# Reading a Nanobody Interface on a Hotdog Fold Thioesterase

One glutamate gives this site its character: it sits on a strand, in the middle of the surface the binder covers, and offers a negative charge among greasy neighbors. The target is a hotdog fold thioesterase from Lentibacter, a member of a family that cleaves thioester bonds. The binder is a nanobody. All structures and binding outcomes here are computed predictions, not laboratory measurements.

Target sequence: MTLAKDLFDQDQMMQLLGASIIRQVEGCVELEMMVTERMVQKHGTCQGGALFTLADAAFGISANCAGREAVSQHCSITYLRPAHLGEVVVASVSLRTTVGRTSIYDVSLSTEAGGLVAEFRGVARALSK

Starting nanobody sequence: QVKLQESGGGLVQPGGSLRLSCASSVPIFSLYRMGWYRQAPGKQRELVAGIAQDGHTDYADSVKGRFTISRDDAKNTVFLQMNSLTTEDTAVYYCNARVKVDGYTYRYWGQGTQVTVSS

Predicted starting complex, target first:
């Protein structure tokens, strides 16, 4: 059992979304979820909030697997294409930079059929020296 | 462990039809998602069609309107009906299943079945 798995299991929002872990690469996690009826708007497109929540969890788990406990300081998301009911959205995290206590991560959200759905950036602040 | 076995591939002329089958060793109603993928020589494997546990389907743009994915839970089988085939549909077609266990997603692949569209 890895630290990433422990953090994922403790996140009740991941259970609500029905998310799961695909893998962990160089300390960063890759998560996925299927777009369900509880996530979609009238036209069958996934609510931006659900996409944000998946990305935020992937970011937070990755940041807290970097050897220091960290909290979210700033997050932004740009929605590029819709994700539709029944599609699987994958959140892939990469570390962009660390300066002192500040780490910046990028999270790409994509589907296999449609490609890039959203880009997310998270700024994490380490709680310790 | 999930074992998948494809069948129904072969040689067909442009404009023709084929129906692929994928038999599962486990009840498919318990599988998170099943799908058909294809890989042409020199290209990456790409999604063709997917079907979720609740029955919702999705398709690659290149096959919409021509291909239909369906499932038969009683037969533990997923089908791909391929109509109006072109030479660009020539590829090895793979069946895939996704299973969620203890918060992880696992993927299982069949051996593949060749589809060749030529005059």
């Amino acid at each position: 059992m890895t630290l990433a798995k422990d953090l994922f299991d403790q996140d009740q929002m991941m259970q609500l979304l029905g998310a799961s872990i695909i893998r962990q690469v160089e300390g960063c996690v890759e998560l996925e979820m299927m777009v369900t009826e509880r996530m979609v708007q009238k036209h069958g497109t996934c609510q931006g909030g659900a996409l944000f929540t998946l990305a935020d969890a992937a970011f937070g788990i990755s940041a807290n697997c970097a050897g220091r406990e960290a909290v979210s300081q700033h997050c932004s998301i740009t929605y590029l294409r819709p994700a539709h009911l029944g599609e699987v959205v994958v959140a892939s995290v990469s570390l962009r930079t660390t300066v002192g206590r500040t780490s910046i991560y990028d999270v790409s959200l994509s589907t296999e059929a449609g490609g890039l759905v959203a880009e997310f950036r998270g700024v994490a602040r380490a709680l310790s020296k | 462990q999930v074992k998948l076995q494809e069948s129904g591939g072969g040689l067909v002329q442009p404009g023709g039809s084929l129906r692929l089958s994928c038999a599962s060793s486990v009840p498919i109603f318990s599988l998170y998602r099943m799908g058909w993928y294809r890989q042409a020589p020199g290209k990456q494997r790409e999604l063709v069609a997917g079907i979720a546990q609740d029955g919702h389907t999705d398709y690659a743009d290149s096959v919409k309107g021509r291909f239909t994915i369906s499932r038969d839970d009683a037969k533990n089988t997923v089908f791909l009906q391929m109509n109006s085939l072109t030479t660009e549909d020539t590829a090895v077609y793979y069946c895939n299943a996704r299973v969620k266990v203890d918060g992880y997603t696992y993927r299982y692949w069949g051996q593949g079945t060749q589809v060749t569209v030529s005059s």

Residues are numbered sequentially along each chain, not by an antibody scheme. The glutamate is target E32. In the starting design, binder R98 forms a salt bridge with it and binder T105 hydrogen-bonds to it, both from CDR3. More acidic residues lie nearby: target E37, E87 and E112.

Each problem applies its edits to the best design so far, and a mutant replaces that design only if it is predicted to bind better. Try to answer before reading the result.

## 1. D58->S, Y59->R

Two neighboring CDR2 residues of the binder change together. Rate D58->S with Y59->R as positive, negative, or null for affinity.

Result: Negative, most likely, by a plain margin; the starting design stays. Binder D58 lies against target E87, a strand residue of the same charge. S58 escapes that clash but has no steady contact with the target, and position 59 has none before or after. Serine is probably too small to replace the lost packing, though the two edits can't be separated.

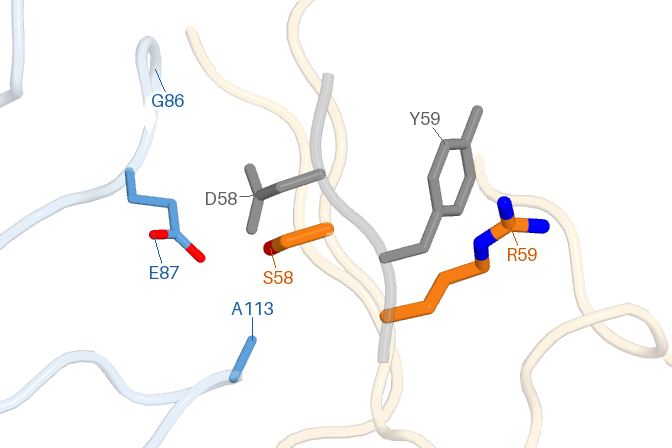
Close-up of D58->S and Y59->R, with the old side chains gray, the new ones orange, and target residues G86, E87 and A113 blue. In every panel, a dashed line is a polar contact in that particular model; the text counts only contacts that most of the models share.

## 2. R33->I, R98->N, R107->Y

Three binder arginines are replaced, one in CDR1 and two in CDR3. What happens to binding in this mutant?

Result: It likely goes down, and far down; the starting design stays. R98 bridges target E32 and E112 and packs on V88. R33 packs on M34 and V88 and hydrogen-bonds to the backbone of G86, while R107 has no steady contact. The model gives no reliable placement for the mutant, so its new contacts are unknown. Losing the positive charge that faces two glutamates is a plausible part of the damage, but three edits share the blame.

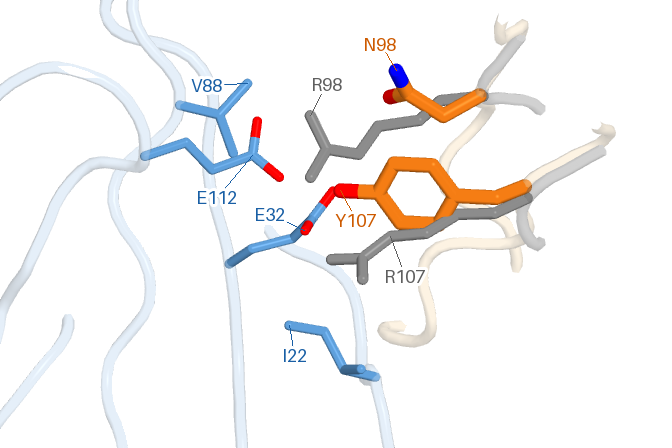
Close-up of R107->Y and R98->N, the mutant laid onto the earlier design's pose, with target residues I22, E32, V88 and E112 drawn.

## 3. G103->W, T105->R

Both edits fall in CDR3. In terms of binding, is this mutant an improvement or a regression over the best design so far?

Result: A regression, most likely a large one; the starting design stays. Binder G103 and T105 each pair backbone to backbone with target I21, on a strand. T105 also hydrogen-bonds to S20 and E32 and packs on E32. No dependable pose emerges for the mutant. Both new side chains are far bulkier than the old, which may not suit a segment held this close to the strand.

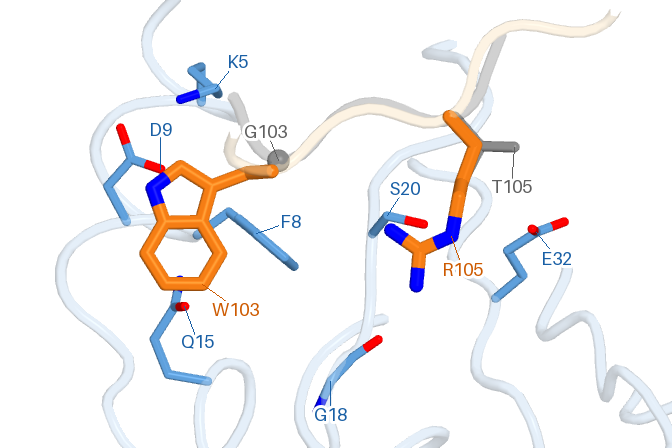
Close-up of T105->R and G103->W, the mutant laid onto the earlier design's pose, with target residues K5, F8, D9, Q15, G18, S20 and E32 drawn.

## 4. D58->L, Y59->G, Y104->K

Two edits are in CDR2 and one is in CDR3. Were the binder to carry all three, how would it fare against the target relative to the best design so far?

Result: Likely much worse than the reference, which stays. D58 packs on target E87 despite the matching charge, Y59 touches nothing steadily, and Y104 packs on K5 and I21. The mutant's own contacts can't be read, because its predicted pose is unreliable. One likely problem is K104, which brings a positive charge toward the positive K5, but the edits are not tested separately.

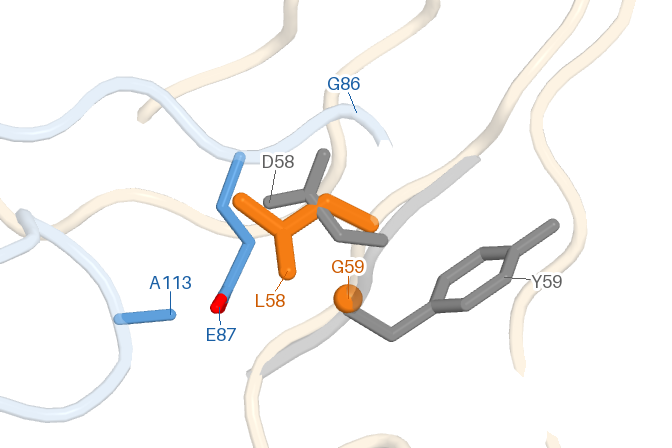
Close-up of D58->L and Y59->G, the mutant laid onto the earlier design's pose, with target residues G86, E87 and A113 drawn.

## 5. K100->R, T105->R

Two CDR3 residues become arginine. Is this binder predicted to be a worse binder after K100->R and T105->R than the best design so far is?

Result: Yes, it is expected to bind far worse, and the starting design stays. K100 hydrogen-bonds to the backbone of target G18, in a loop, and packs on S20. T105 holds S20, I21 and E32. The model can't place the mutant with confidence. K100->R keeps its charge, whereas T105->R adds much bulk beside the strand; that size change is the likelier culprit, though not a proven one.

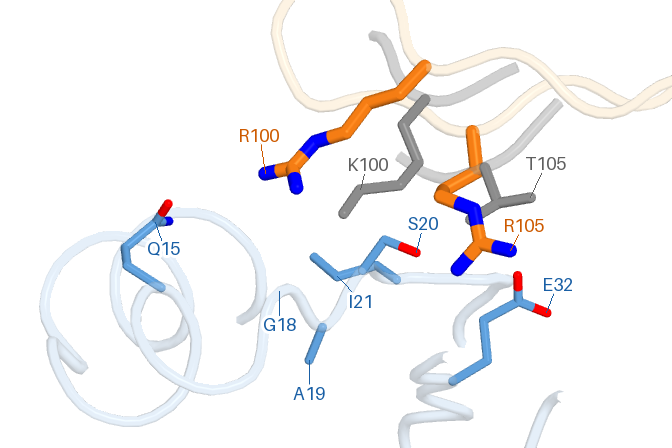
Close-up of T105->R and K100->R, the mutant laid onto the earlier design's pose, with target residues Q15, G18, A19, S20, I21 and E32 drawn.

## 6. Y104->R, T105->V

Adjacent CDR3 residues change. Is this mutant predicted to be a stronger binder than the best design so far?

Result: No, much weaker, so the starting design stays. Y104 packs on target K5 and I21, and T105 hydrogen-bonds to S20 and E32. With no trustworthy pose, the replacement contacts are unknown. Valine is close to threonine in size but lacks its hydroxyl, so it can't make those side-chain hydrogen bonds; R104 also puts positive charge near K5. Either could contribute.

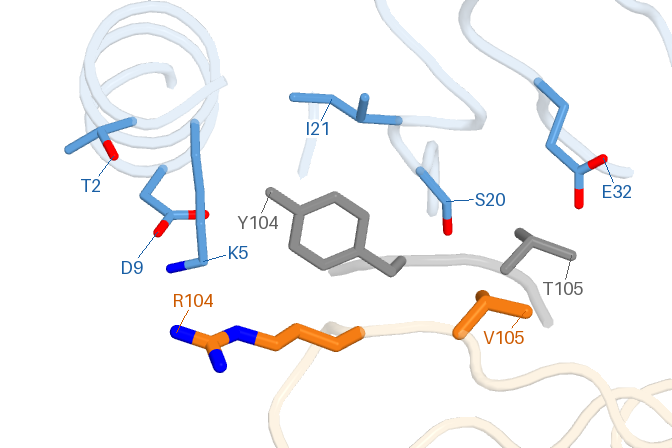
Close-up of T105->V and Y104->R, with target residues T2, K5, D9, S20, I21 and E32 drawn.

## 7. G103->S, T105->S

Two CDR3 positions both become serine. Rate the pair as positive, negative, or null for affinity.

Result: Positive, most likely, by a plain margin. Both edits are carried forward. S103 keeps the backbone pairing with target I21 and adds packing on F8 and a hydrogen bond to D9, both on a helix. S105 keeps I21 and E32 but gives up the hydrogen bond to S20. Nearby, binder D102 loses its backbone hydrogen bond to K5. The small polar side chain at 103 probably helps by reaching D9, but the pair is judged together.

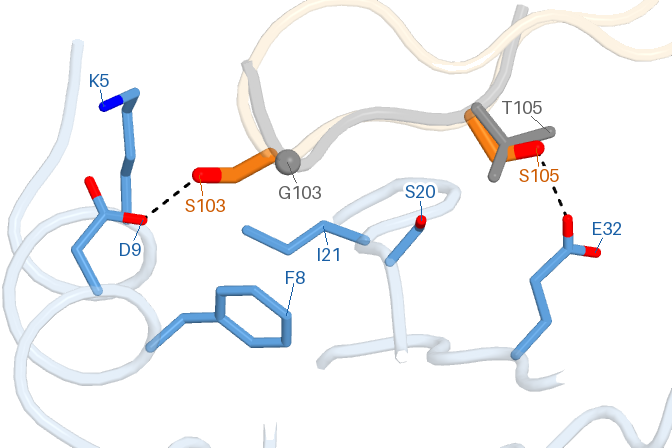
Close-up of T105->S and G103->S, with target residues K5, F8, D9, S20, I21 and E32 drawn.

## 8. Y32->L, Y104->R

One edit is in CDR1, the other in CDR3. What happens to binding in this mutant?

Result: It likely goes down, by a wide margin; the serine pair remains the best design so far. Y32 packs on target M34 and hydrogen-bonds to its backbone, a bond leucine's side chain can't make. Y104 packs on K5 and I21, where arginine brings like charge toward K5. The mutant has no pose firm enough to show which loss matters more.

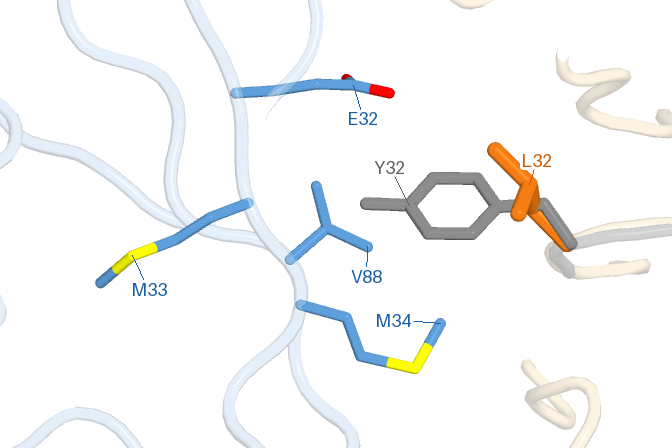
Close-up of Y32->L, the mutant laid onto the earlier design's pose, with target residues E32, M33, M34 and V88 drawn.

## 9. Y104->F

A single CDR3 edit removes one hydroxyl. In terms of binding, is this mutant an improvement or a regression over the best design so far?

Result: Neither; it is predicted to perform on par, so the edit is not carried forward. F104 still packs on target K5 and I21 and adds M1, at the start of the chain. Phenylalanine keeps the aromatic ring, which likely explains why the contacts survive.

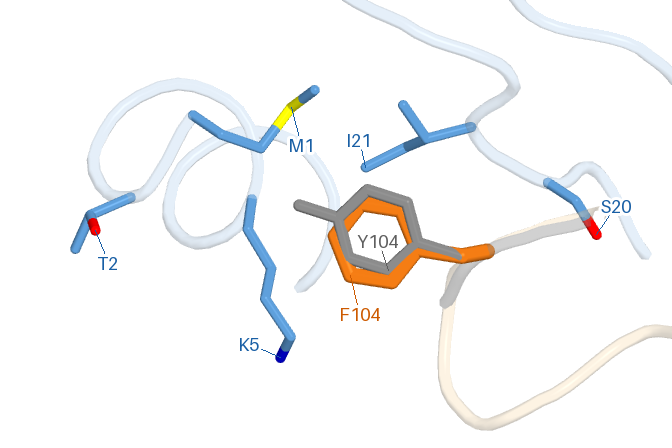
Close-up of Y104->F, with target residues M1, T2, K5, S20 and I21 drawn.

## 10. R33->H, V101->D, Y104->F

Here Y104->F returns with a CDR1 edit and another in CDR3. Were the binder to carry all three, how would it fare against the target relative to the best design so far?

Result: Likely far worse than the reference, which stays. R33 hydrogen-bonds to the backbone of target G86 and packs on V88; V101 has no steady contact; Y104 packs on K5 and I21. The mutant's pose is too uncertain to interpret. Since Y104->F alone was predicted neutral, suspicion moves to the other two edits or to the combination, and the contacts don't settle it.

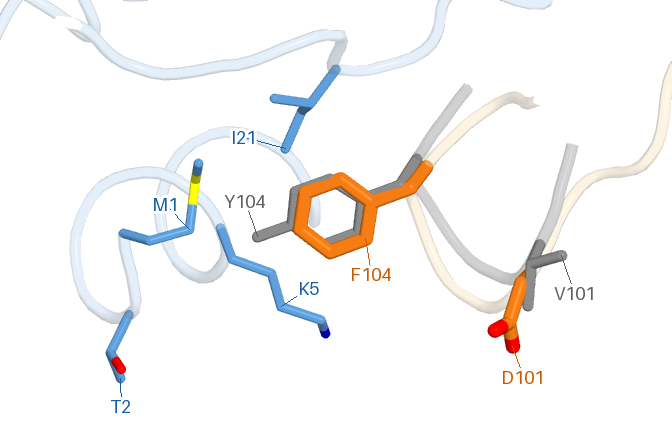
Close-up of Y104->F and V101->D, with target residues M1, T2, K5 and I21 drawn.

## 11. Y32->V, R33->H, D58->N

Two CDR1 edits join one in CDR2. Is this binder predicted to be a worse binder than the best design so far?

Result: No, it is expected to bind better, by a plain margin, and all three edits are carried forward. V32 keeps its packing on target M34 and H33 keeps V88, though both lose hydrogen bonds to the target's backbone. N58 still packs on E87, now without a negative charge facing another, a likely benefit. Elsewhere, binder A52 gains packing on G86, K100 moves its hydrogen bond from the backbone of G18 to that of A19, and R107 trades a salt bridge with E32 for one with E112. The three edits can't yet be ranked.

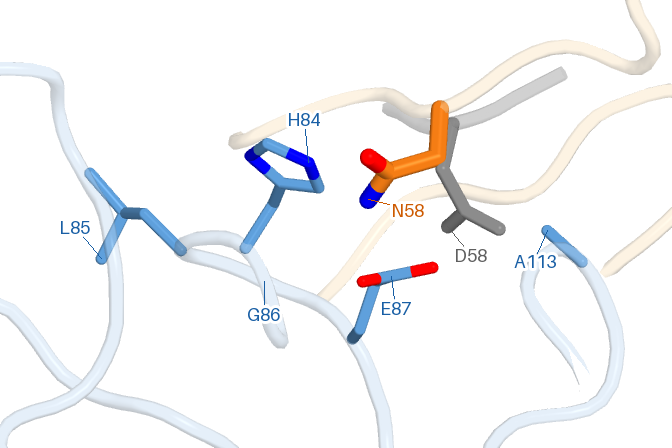
Close-up of D58->N, with target residues H84, L85, G86, E87 and A113 drawn.

## 12. H56->T, S103->G, S105->T

The two CDR3 serines revert to their starting residues, alongside a CDR2 edit. Is this mutant predicted to be a stronger binder than the best design so far?

Result: No, far weaker, and the design stays as it was. G103 loses the contacts with target F8 and D9, while T105 regains S20 and keeps I21 and E32. T56 still packs on L85, as H56 did. Binder V32 loses M34, H33 loses V88 and A52 loses G86, outweighing smaller gains at N58, D102 and R107. Losing the polar side chain at 103 probably hurts, but H56->T clouds the comparison.

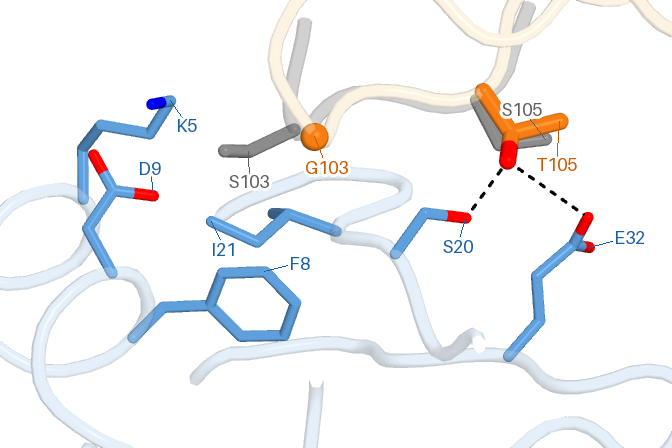
Close-up of S105->T and S103->G, with target residues K5, F8, D9, S20, I21 and E32 drawn.

## 13. N58->D

This single CDR2 edit restores the starting aspartate. Rate N58->D as positive, negative, or null for affinity.

Result: Negative, most likely, and strongly so; N58 stays. The restored D58 sits near target E87 with matching negative charge and no longer packs on it. Binder V32 also loses M34, and A52 loses G86. With only one edit made, the loss belongs to it, and charge repulsion is the likely reason.

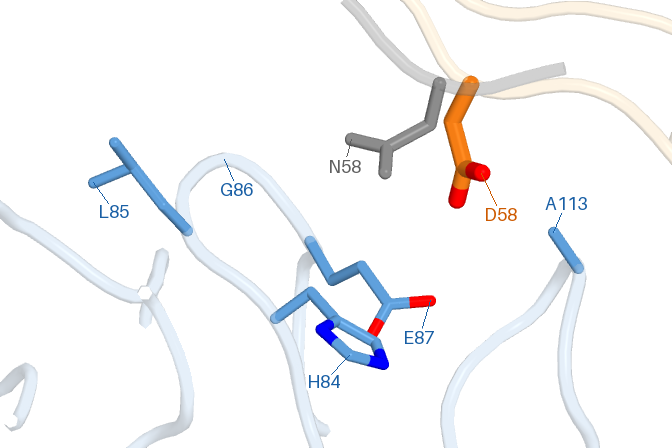
Close-up of N58->D, with target residues H84, L85, G86, E87 and A113 drawn.

## 14. Y104->F

The CDR3 edit from problem 9 is tried again, now beside V32, H33 and N58. What happens to binding in this mutant?

Result: It likely goes up, by a plain margin, and F104 is carried forward. As before, the ring packs on target K5 and I21 and adds M1. The listed contacts match those of the earlier, neutral test, so they don't explain why the edit helps now. What differs is the surrounding design.

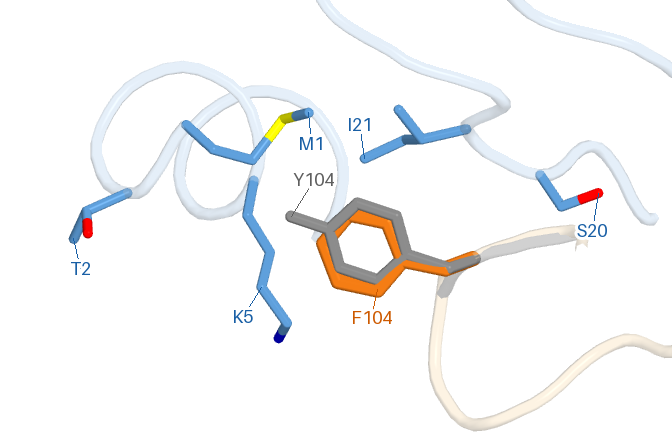
Close-up of Y104->F, with target residues M1, T2, K5, S20 and I21 drawn.

## 15. T57->R, V101->D

One edit is in CDR2 and one in CDR3. In terms of binding, is this mutant an improvement or a regression over the best design so far?

Result: A regression, most likely a plain one; the design stays unchanged. Neither position has a steady target contact before or after. Binder L47 gains packing on target A113, while V32 loses M34. These shifts are too small to explain the result with confidence.

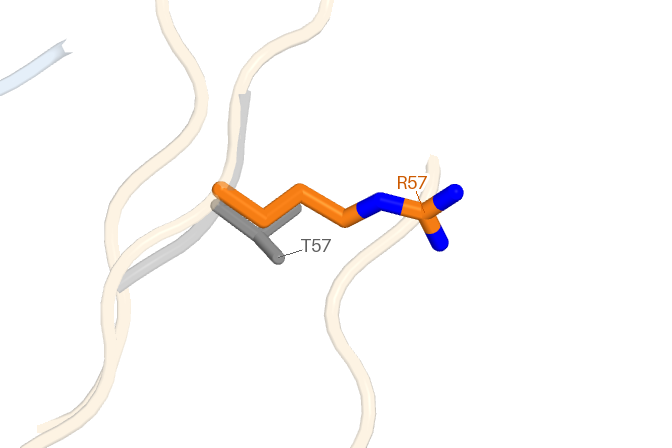
Close-up of T57->R, where no target residue is close enough to be drawn.

## 16. T57->R, N58->D

Adjacent CDR2 residues change. Were the binder to carry both, how would it fare against the target relative to the best design so far?

Result: Likely far worse than the reference, which stays. T57 has no steady contact, while N58 packs on target E87. The mutant's pose is not reliable enough to read. Returning negative charge beside E87 is a probable cause, consistent with problem 13, but the share due to R57 is unknown.

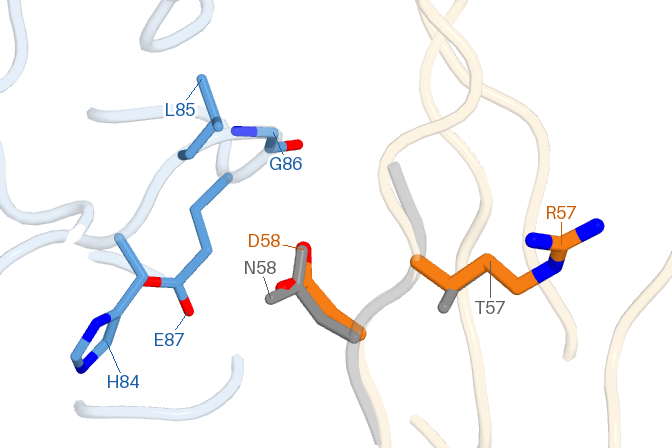
Close-up of N58->D and T57->R, the mutant laid onto the earlier design's pose, with target residues H84, L85, G86 and E87 drawn.

## 17. N58->D

The aspartate returns alone, this time beside F104. Is this binder predicted to be a worse binder than the best design so far?

Result: Yes, it is expected to bind far worse, and N58 stays. D58 leaves target E87 but lands against E37, a helix residue that is also negative. Binder V32 loses M34, H33 loses V88 and Y37 loses its packing on E112, while R107 gains a salt bridge with E32. The aspartate has likely swapped one like-charged neighbor for another.

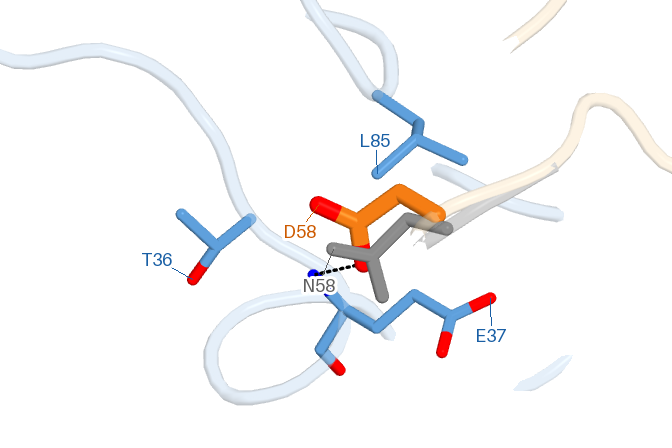
Close-up of N58->D, the old binder laid onto the new pose, with target residues T36, E37 and L85 drawn.

## 18. S105->Y

A single CDR3 edit replaces a small side chain with a large aromatic one. Is this mutant predicted to be a stronger binder than the best design so far?

Result: No, far weaker, so S105 stays. S105 pairs backbone to backbone with target I21, and it hydrogen-bonds to E32 and packs on it. No convincing pose is found for Y105. Tyrosine also carries a hydroxyl, so its size is the likelier problem.

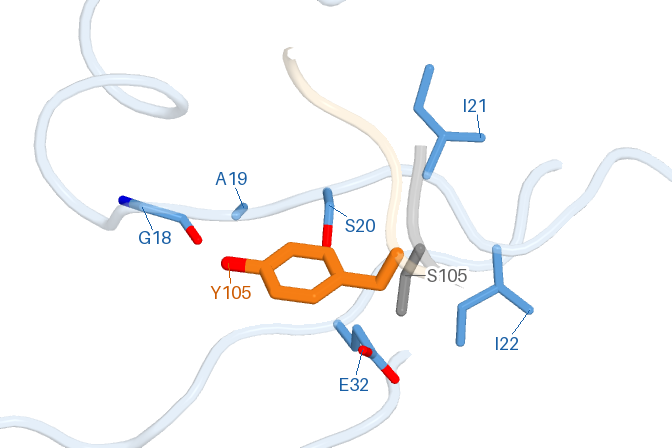
Close-up of S105->Y, the mutant laid onto the earlier design's pose, with target residues G18, A19, S20, I21, I22 and E32 drawn.

## The final design

The overall best is the mutant from problem 14. It carries Y32->V, R33->H, D58->N, G103->S, Y104->F and T105->S, and is predicted to bind far better than the starting nanobody.

Final nanobody sequence: QVKLQESGGGLVQPGGSLRLSCASSVPIFSLVHMGWYRQAPGKQRELVAGIAQDGHTNYADSVKGRFTISRDDAKNTVFLQMNSLTTEDTAVYYCNARVKVDSFSYRYWGQGTQVTVSS

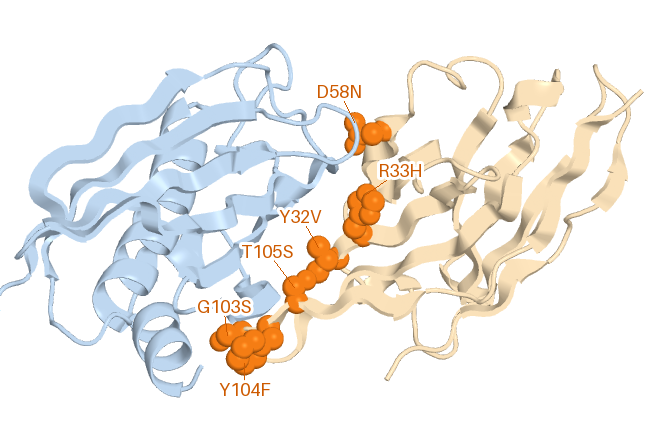
The whole final complex, with the target pale blue, the binder pale orange, and the side chains that differ from the start shown as orange spheres.

## What this target wants from a binder

The predictions favor a CDR3 that lies along the target strand at I21. Position 105 calls for a small side chain with a hydroxyl: serine belongs to the best design, tyrosine alone fails, and arginine and valine fail in company. Position 103 also appears to favor serine, which reaches F8 and D9, though it was always changed alongside other residues. Position 104 wants an aromatic ring against K5 and I21. Phenylalanine is neutral or helpful depending on the rest of the design, while lysine and arginine appear only in mutants that fare far worse.

In CDR2, position 58 gives the clearest lesson. Asparagine is favored over aspartate in two single-edit tests, in keeping with a surface rich in glutamates. Being uncharged may not be enough, since serine and leucine both sit in losing mutants, though never alone.

Positive charge has its place where it meets E32 and E112. R98 does this in the final design, and R107 pairs with E112; their only replacement came in a three-edit failure, so keeping both is prudent rather than proven. K100, which reaches the loop at A19, deserves the same caution. In CDR1, V32 and H33 pack on M34 and V88 and work as part of the best design, but neither has been tested alone.

What to avoid, as far as these predictions go, is negative charge near E87 and E37, positive charge near K5, and bulk at 105. V101->D is also a poor bet: it appears only in losing mutants, for reasons the contacts don't reveal.